# Substitutions in an antibody Fv modelled against human TIM50

The target is the FCP1 homology domain of human mitochondrial import inner membrane translocase subunit TIM50.

Target sequence: YYQPPYTLVLELTGVLLHPEWSLATGWRFKKRPGIETLFQQLAPLYEIVIFTSETGMTAFPLIDSVDPHGFISYRLFRDATRYMDGHHVKDISCLNRDPARVVVVDCKKEAFRLQPYNGVALRPWDGNSDDRVLLDLSAFLKTI

Starting Fv, with each chain numbered sequentially: VH: QITLKESGPTLVKPTQTLTLTCTVSGFSLTAYGVHWIRQPPGKALEWLGVIWFDGPTGYNAAFMSRLTITKDNSKNQVVLTMNNMDPVDTATYYCARSFLYPNSLDYWGQGTLVTVSS VL: DIQMTQSPSSLSASVGDRVTITCKASQDIEDELAWYQQKPGKAPKLLIYDATNLQTGVPDRFSGSGYGTDFTFTISSLQPEDIATYFCQQSYNLPWTFGQGTKLEIK

Predicted complex (target, then binder):
């Protein structure tokens, strides 16, 4: 019933996850440090939404892995993006939310090109376990 | 409906080559990895190897010299070949799939008992 | 190879009891740990993945906890149909390895 005042739209790869291949591990997804903290800290202020350029078949298990406690309200996949000039663009006008209260976090500025002032561009996470960007992002999003 | 089914010979003589086929349904081999695991009678599960969604393989070093895993995505088949079988290789052989970026074995075949005996 | 050590190796309990099984990894495996149930003559069934996540269709009396090297599997109220052998399995490094198993029996 409770509706948080803002909407936070997150991409998976590069923001929350880093895929790695090696002979020692095979394919492995690393989870970015601070995902749980980010969700717990922002859940009172933000409706949390995954909007990914991945297909639903690829993304469903990954989302379940990063959100075992169910903070994510909605999941949007590649089929909800607009394909424009070689990019999967996330048109937030389709969210039926006040655009002044939506923040989009992605590694690609092209992903939020239709509403660039709503976007926060992050450097793609490189898998470094000392990364603190999600903690910094949480602190930033609390002040706006 | 997601299924995996192992098929092949149930009796093999020592030194012979075992070939088992895992036929899958309800998912694409281009999206999921398939693993082979065996269980000797009354003993623990033993991971043999994997073929990943994009084609690379990984093998348990204990078996690597005599083990080959291949697949045909269009036929929905994954094939285990194990050379130079020995009576200690008597076990139930399973194929199982992993999530697209694997961290668990969510669906298993029923298994097939392979006996290695003269 | 990462060694997975389960305890106890066998356990006898009454219907309704809380049952706890532990699994220890020989190195840090983060949360890359799964729990399986195997009944006689059957393939293993995935119960818990990523240490704590309940697989779809698994009753909520089953749960998992832990991170790093020490993991716990719990049945909150034992049912007659839970007679089985339970295995932990790490998926942090190849080869994937299984615990030796815990055989659960009803008194």
């Amino acid at each position: 019933y409770y509706q948080p005042p803002y909407t936070l739209v997150l991409e998976l790869t590069g923001v929350l996850l880093h895929p790695e291949w090696s002979l020692a591990t095979g394919w492995r997804f690393k989870k970015r440090p601070g995902i749980e903290t980010l969700f717990q800290q922002l859940a009172p202020l933000y409706e949390i939404v995954i909007f990914t350029s991945e297909t639903g078949m690829t993304a469903f298990p990954l989302i379940d892995s990063v959100d075992p406690h169910g903070f994510i309200s909605y999941r949007l996949f590649r089929d909800a993006t607009r394909y424009m000039d070689g990019h999967h663009v996330k048109d937030i006008s389709c969210l039926n939310r006040d655009p002044a209260r939506v923040v989009v976090v992605d590694c690609k500025k092209e992903a939020f090109r239709l509403q660039p002032y709503n976007g926060v561009a992050l450097r793609p996470w490189d898998g470094n376990s000392d990364d603190r960007v999600l903690l910094d992002l949480s602190a930033f999003l609390k002040t706006i | 409906q997601i299924t995996l089914k192992e098929s092949g010979p149930t009796l093999v003589k020592p030194t012979q080559t075992l070939t088992l086929t895992c036929t899958v349904s309800g998912f694409s081999l281009t999206a999921y990895g398939v693993h082979w695991i065996r269980q000797p009678p009354g003993k623990a599960l033993e991971w043999l190897g994997v073929i990943w969604f994009d084609g690379p393989t990984g093998y348990n070093a204990a078996f690597m010299s005599r083990l080959t895993i291949t697949k045909d995505n269009s036929k929905n088949q994954v094939v285990l070949t194990m050379n130079n079988m020995d009576p200690v290789d008597t076990a139930t052989y399973y194929c199982a799939r992993s999530f697209l970026y694997p961290n668990s074995l969510d669906y298993w075949g029923q298994g097939t008992l392979v006996t290695v005996s003269s | 190879d990462i060694q997975m050590t389960q305890s106890p190796s066998s356990l006898s309990a009454s219907v309704g009891d809380r049952v706890t099984i532990t699994c220890k990894a020989s190195q840090d495996i983060e949360d890359e740990l799964a729990w399986y149930q195997q009944k006689p003559g059957k393939a293993p069934k995935l119960l818990i993945y990523d240490a704590t996540n309940l697989q779809t269709g698994v009753p909520d009396r089953f749960s998992g906890s832990g991170y790093g090297t020490d993991f716990t599997f719990t049945i909150s109220s034992l049912q007659p149909e839970d007679i089985a052998t339970y295995f932990c399995q790490q998926s942090y490094n190849l080869p994937w390895t299984f615990g030796q198993g815990t055989k659960l029996e009803i008194k």

All structures and outcomes here are computed predictions, not assay measurements.

## 1. Heavy-chain p.Asn103Leu

With p.Asn103Leu in CDR-H3, predicted binding is weaker. Heavy-chain Asn103 has no stable target contact, whereas leucine lies against target Arg28. Two hydrogen bonds form nearby, but light-chain Asp31 loses its salt bridge to target Lys31 and light-chain Asp50 its hydrogen bond to target Ser65. These losses may outweigh the gains, and the starting Fv remains the parent.

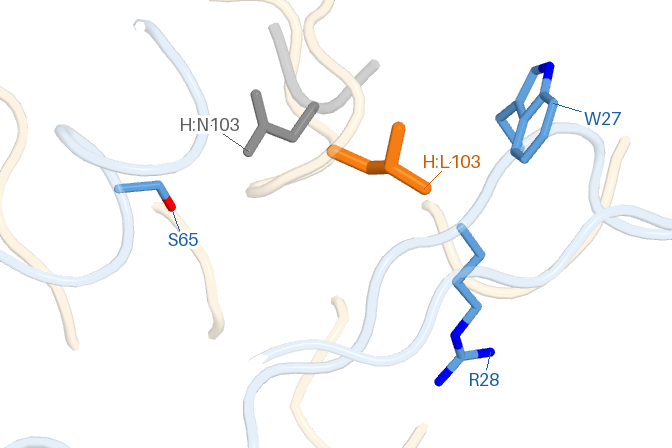
Heavy-chain p.Asn103Leu, with the old side chain gray, the new one orange, and target Trp27, Arg28 and Ser65 blue. These views use one predicted model apiece and draw its polar contacts as dashes; the text counts only contacts that most of the models share.

## 2. Heavy-chain p.Pro56Lys/p.Asn103Arg

The modelled interface improves slightly with p.Pro56Lys/p.Asn103Arg, and this mutant becomes the parent. In CDR-H2, lysine meets target Trp21 as proline does. The long arginine reaches target Thr25 and Arg28 and hydrogen-bonds to the backbone of target Thr25 and Trp27. These bonds may offset the loss of light-chain salt bridges to target Arg28 and Lys31, although neither substitution is tested alone.

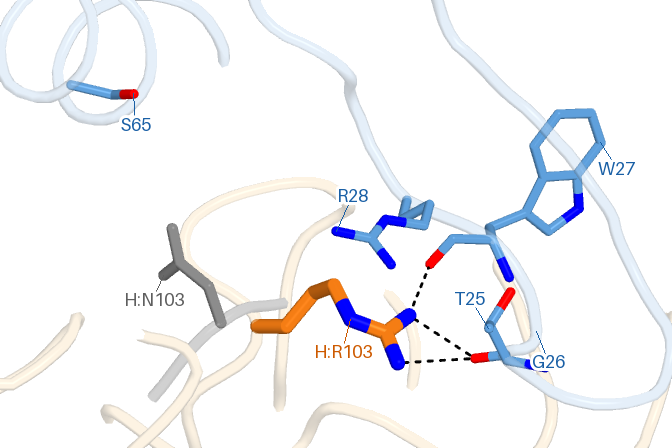
Heavy-chain p.Asn103Arg beside target Thr25, Gly26, Trp27 and Arg28.

## 3. Heavy-chain p.Arg103His

Computed binding goes down slightly with p.Arg103His, so the parent stands. Histidine touches and hydrogen-bonds to target Arg28 but lacks arginine's bonds to the target backbone, probably because it is shorter. Heavy-chain Tyr101 also loses its packing against target Phe29 and Leu62.

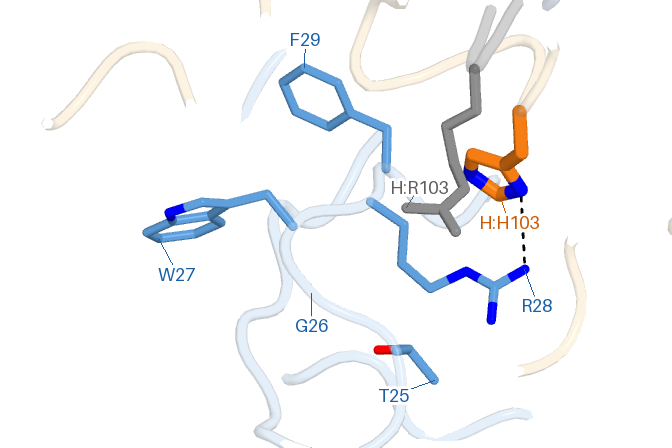
Heavy-chain p.Arg103His with the target segment from Thr25 to Phe29.

## 4. Heavy-chain p.Leu100Asp/p.Arg103Gln

The CDR-H3 pair p.Leu100Asp/p.Arg103Gln gives slightly weaker predicted binding and is not kept. Heavy-chain Leu100 spans target Trp27, Arg28 and Phe29, while aspartate touches only Phe29. Glutamine preserves the bond to the backbone of target Trp27 but not Thr25. A carboxylate may suit this aromatic patch less well, though either substitution could be responsible.

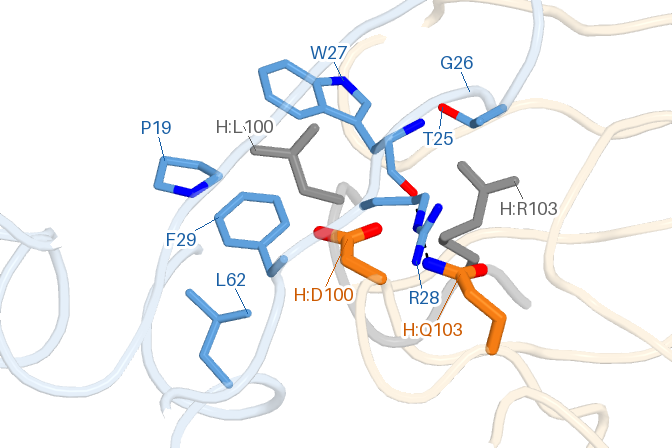
Heavy-chain p.Leu100Asp/p.Arg103Gln near target Thr25, Trp27, Arg28 and Phe29.

## 5. Heavy-chain p.Asp54Arg/p.Phe99Gln

With p.Asp54Arg/p.Phe99Gln, in CDR-H2 and CDR-H3, the modelled interface deteriorates and the parent is retained. In the parent, heavy-chain Asp54 touches and hydrogen-bonds to target Trp27, and heavy-chain Phe99 rests on target Phe29 and Thr58. The mutant reverses a charge and removes a ring, but it cannot be placed reliably on the target, so the cause is unresolved.

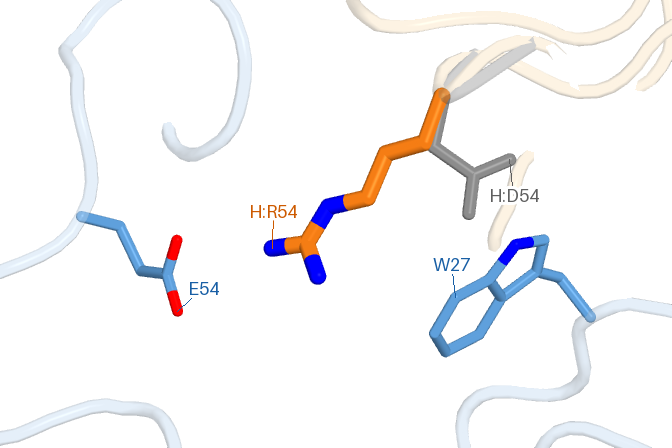
Heavy-chain p.Asp54Arg with target Trp27 and Glu54, the parent superimposed on the mutant's pose.

## 6. Heavy-chain p.Phe99Asp/p.Tyr101Phe

Predicted binding is essentially unchanged by p.Phe99Asp/p.Tyr101Phe in CDR-H3, and neither substitution is carried forward. Aspartate contacts target Pro61 in place of Phe29 and Thr58. Heavy-chain Phe101 keeps target Leu62 and Ser65 while exchanging Phe29 for Lys31. The ring at heavy-chain position 99 and the tyrosine hydroxyl both appear dispensable in this combination.

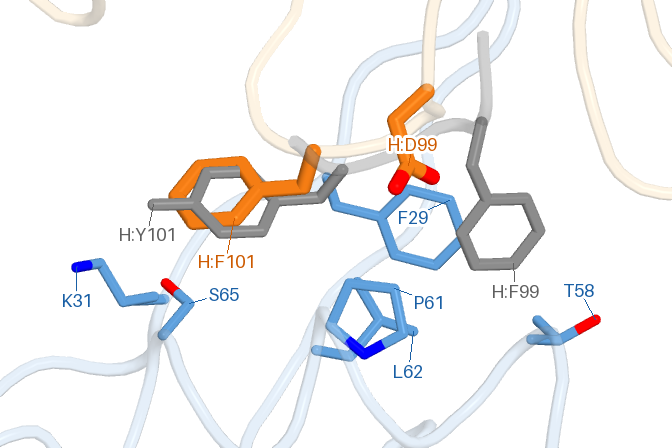
Heavy-chain p.Phe99Asp/p.Tyr101Phe among target Phe29, Lys31, Thr58, Pro61, Leu62 and Ser65.

## 7. Heavy-chain p.Leu100Tyr/p.Arg103Met

For p.Leu100Tyr/p.Arg103Met, computed binding stays about level, leaving the parent in place. Tyrosine covers target Phe29 and Leu62, giving up leucine's contacts with Trp27 and Arg28. Methionine leans on target Trp27 but cannot donate arginine's hydrogen bonds. New contacts, including a hydrogen bond from heavy-chain Tyr101 to target Lys31, may compensate.

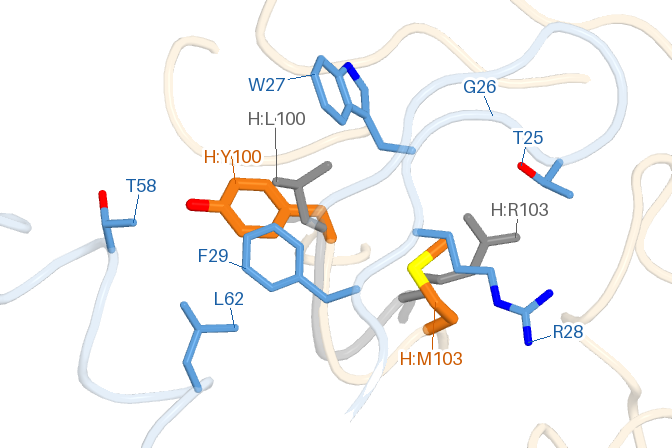
Heavy-chain p.Leu100Tyr/p.Arg103Met with target Thr25 to Phe29, Thr58 and Leu62.

## 8. Heavy-chain p.Lys56Trp/p.Arg103Phe

The p.Lys56Trp/p.Arg103Phe mutant has far weaker predicted binding and is set aside. Bulky rings replace the flexible lysine on target Trp21 and the arginine bonded to the backbone of target Thr25 and Trp27. Crowding is conceivable, but the mutant's position is too uncertain to assign contacts or blame either substitution.

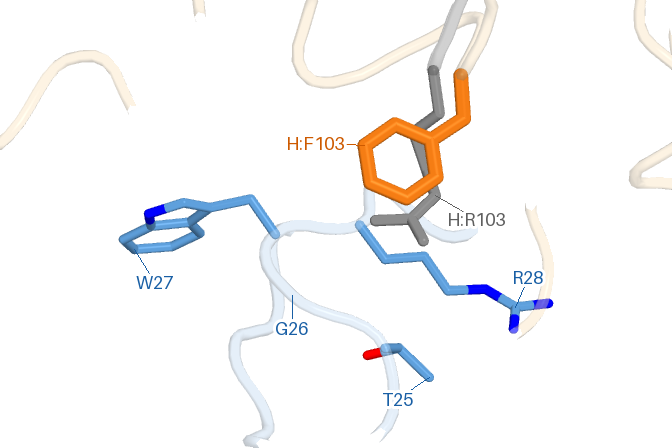
Heavy-chain p.Arg103Phe with target Thr25, Gly26, Trp27 and Arg28.

## 9. Heavy-chain p.Leu100Tyr/p.Tyr101Trp

Introducing p.Leu100Tyr/p.Tyr101Trp makes little difference to computed binding, and the parent continues. Heavy-chain Tyr100 again sits on target Phe29 and Leu62. Tryptophan gives up those same residues, contacting target Lys31 and Ser65 and bonding to the latter through its backbone. The larger rings seem to redistribute packing without net benefit.

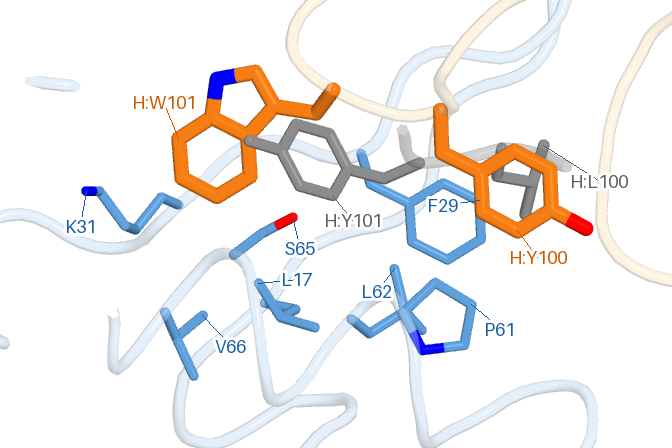
Heavy-chain p.Leu100Tyr/p.Tyr101Trp near target Phe29, Lys31, Leu62 and Ser65.

## 10. Heavy-chain p.Asp54Gln/p.Lys56Glu

The modelled interface deteriorates slightly with p.Asp54Gln/p.Lys56Glu in CDR-H2, so both are dropped. Glutamine only grazes target Trp27, while glutamate takes over aspartate's hydrogen bond to it and keeps the contact with target Trp21. The Fv shifts, and CDR-H3 loses contacts with target Trp27, Thr58 and Leu62, perhaps more than new CDR-H1 packing repays.

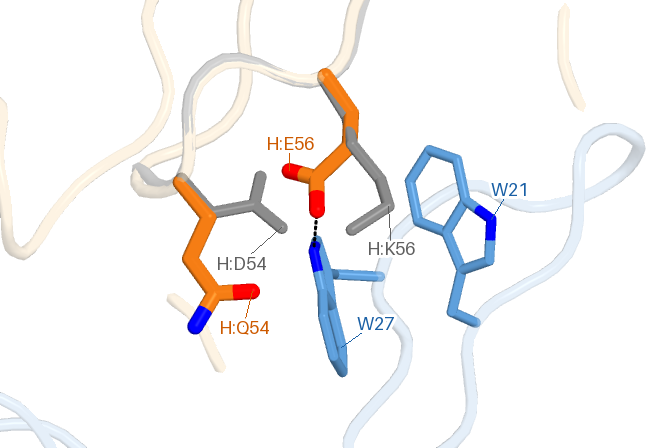
Heavy-chain p.Asp54Gln/p.Lys56Glu with target Trp21 and Trp27, the parent overlaid on the mutant's pose.

## 11. Heavy-chain p.Ala31Val/p.Trp52Phe

With p.Ala31Val/p.Trp52Phe, computed binding goes up slightly, making this mutant the parent. In CDR-H1, valine reaches target Met57, where alanine has no lasting contact. In CDR-H2, phenylalanine preserves tryptophan's packing on target Trp21, Gly26 and Trp27. The added hydrophobic contact may help, but CDR-H3 contacts also rearrange, and the two substitutions' effects cannot be separated.

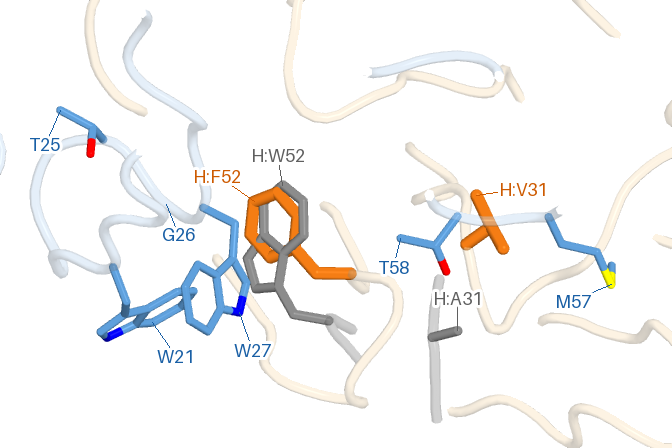
Heavy-chain p.Ala31Val/p.Trp52Phe with target Trp21, Gly26, Trp27 and Met57.

## 12. Heavy-chain p.Tyr101Trp/p.Pro102Trp

Predicted binding is weaker for p.Tyr101Trp/p.Pro102Trp in CDR-H3, and the parent is kept. Heavy-chain Tyr101 contacts target Lys31 and Ser65, whereas tryptophan spreads over target Leu17, Arg28, Phe29, Leu62 and Ser65. Heavy-chain Pro102 only brushes target Ser65, while its replacement covers target Thr25 to Arg28. Despite this wider coverage, heavy-chain Leu100 loses its backbone bond with target Phe29, and heavy-chain Arg103 approaches the like-charged target Lys31. Accommodating both rings may distort the loop.

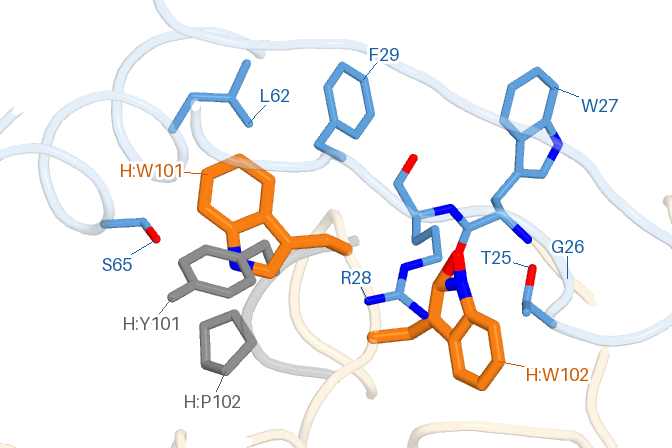
Heavy-chain p.Tyr101Trp/p.Pro102Trp with target Thr25 to Phe29, Leu62 and Ser65.

## 13. Heavy-chain p.Tyr101Leu

The substitution p.Tyr101Leu gives stronger predicted binding and is carried forward. Leucine keeps tyrosine's packing on target Lys31 and Ser65 and adds target Phe29 and Leu62, although the backbone bond to Ser65 is gone. Light-chain Asp31 regains its salt bridge to target Lys31. A compact aliphatic side chain appears to fit this hydrophobic patch well, outweighing lost contacts of heavy-chain Val31 with target Met57 and heavy-chain Arg103 with target Trp27.

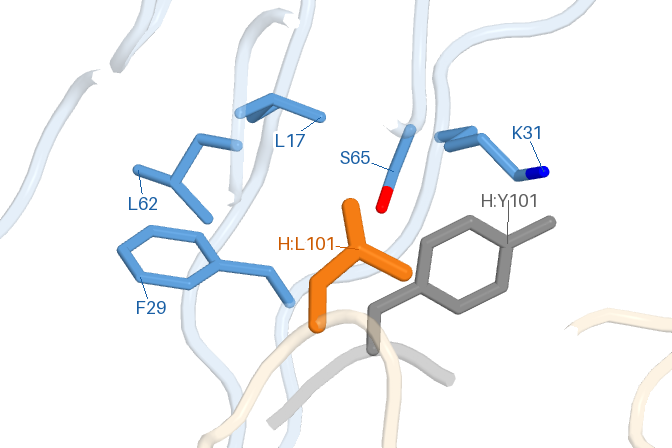
Heavy-chain p.Tyr101Leu among target Leu17, Phe29, Lys31, Leu62 and Ser65.

## 14. Heavy-chain p.Phe53Tyr/light-chain p.Leu94Asp

Computed binding goes down with heavy-chain p.Phe53Tyr/light-chain p.Leu94Asp, in CDR-H2 and CDR-L3, and the parent stands. Tyrosine retains the contact with target Trp27. Aspartate keeps both the backbone bond with target Ala24 and the packing on Ala24 and Thr25. The contacts do not explain the decline, though partly burying a charge or hydroxyl could be costly.

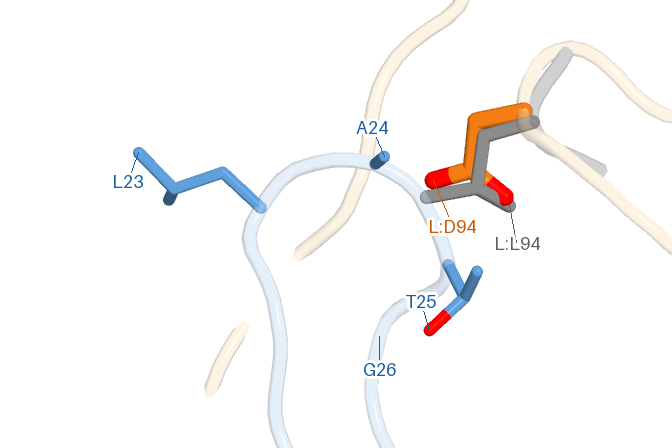
Light-chain p.Leu94Asp beside target Leu23, Ala24, Thr25 and Gly26.

## Final design and target preferences

Mutant 13 is the best overall, carrying heavy-chain p.Ala31Val/p.Trp52Phe/p.Pro56Lys/p.Tyr101Leu/p.Asn103Arg. Its predicted binding is far stronger than that of the starting Fv, and its interface is modelled with moderate confidence.

Final sequence: VH: QITLKESGPTLVKPTQTLTLTCTVSGFSLTVYGVHWIRQPPGKALEWLGVIFFDGKTGYNAAFMSRLTITKDNSKNQVVLTMNNMDPVDTATYYCARSFLLPRSLDYWGQGTLVTVSS VL: DIQMTQSPSSLSASVGDRVTITCKASQDIEDELAWYQQKPGKAPKLLIYDATNLQTGVPDRFSGSGYGTDFTFTISSLQPEDIATYFCQQSYNLPWTFGQGTKLEIK

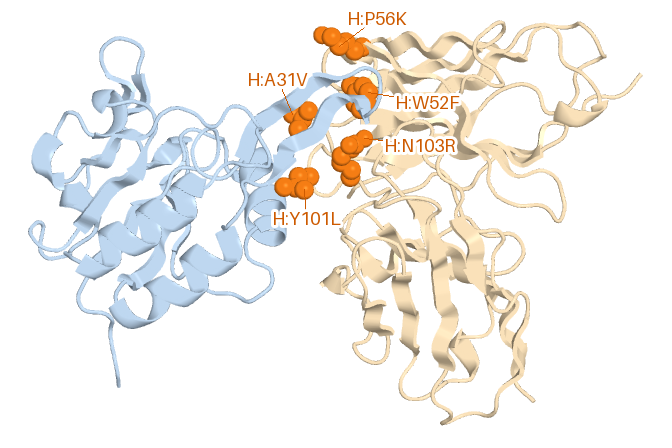
The final complex, with the target pale blue, the Fv pale orange and side chains that differ from the start as orange spheres.

The predictions favor a hydrophobic CDR-H3 over target Phe29, Pro61 and Leu62. Leucine at heavy-chain position 101 has the clearest support. It adjoins heavy-chain Phe99 and Leu100, the latter pairing its backbone with target Phe29, though both tolerate some replacements. At heavy-chain position 103, arginine reaches the target backbone and is slightly preferred to histidine, while methionine is tolerated alongside heavy-chain Tyr100.

Around target Trp21 and Trp27, the favored heavy chain has aromatic rings at 52 and 53, a hydrogen-bonding aspartate at 54 and lysine at 56. Light-chain Asp31 supplies an acidic partner for target Lys31, and light-chain Leu94 a nonpolar one for target Ala24 and Thr25.

The predictions disfavor heavy-chain Leu103 and, as pairs, heavy-chain Trp56/Phe103, Trp101/Trp102 and Arg54/Gln99, as well as heavy-chain Tyr53 with light-chain Asp94. Overall, they favor well-fitting, moderately sized side chains over added aromatic bulk.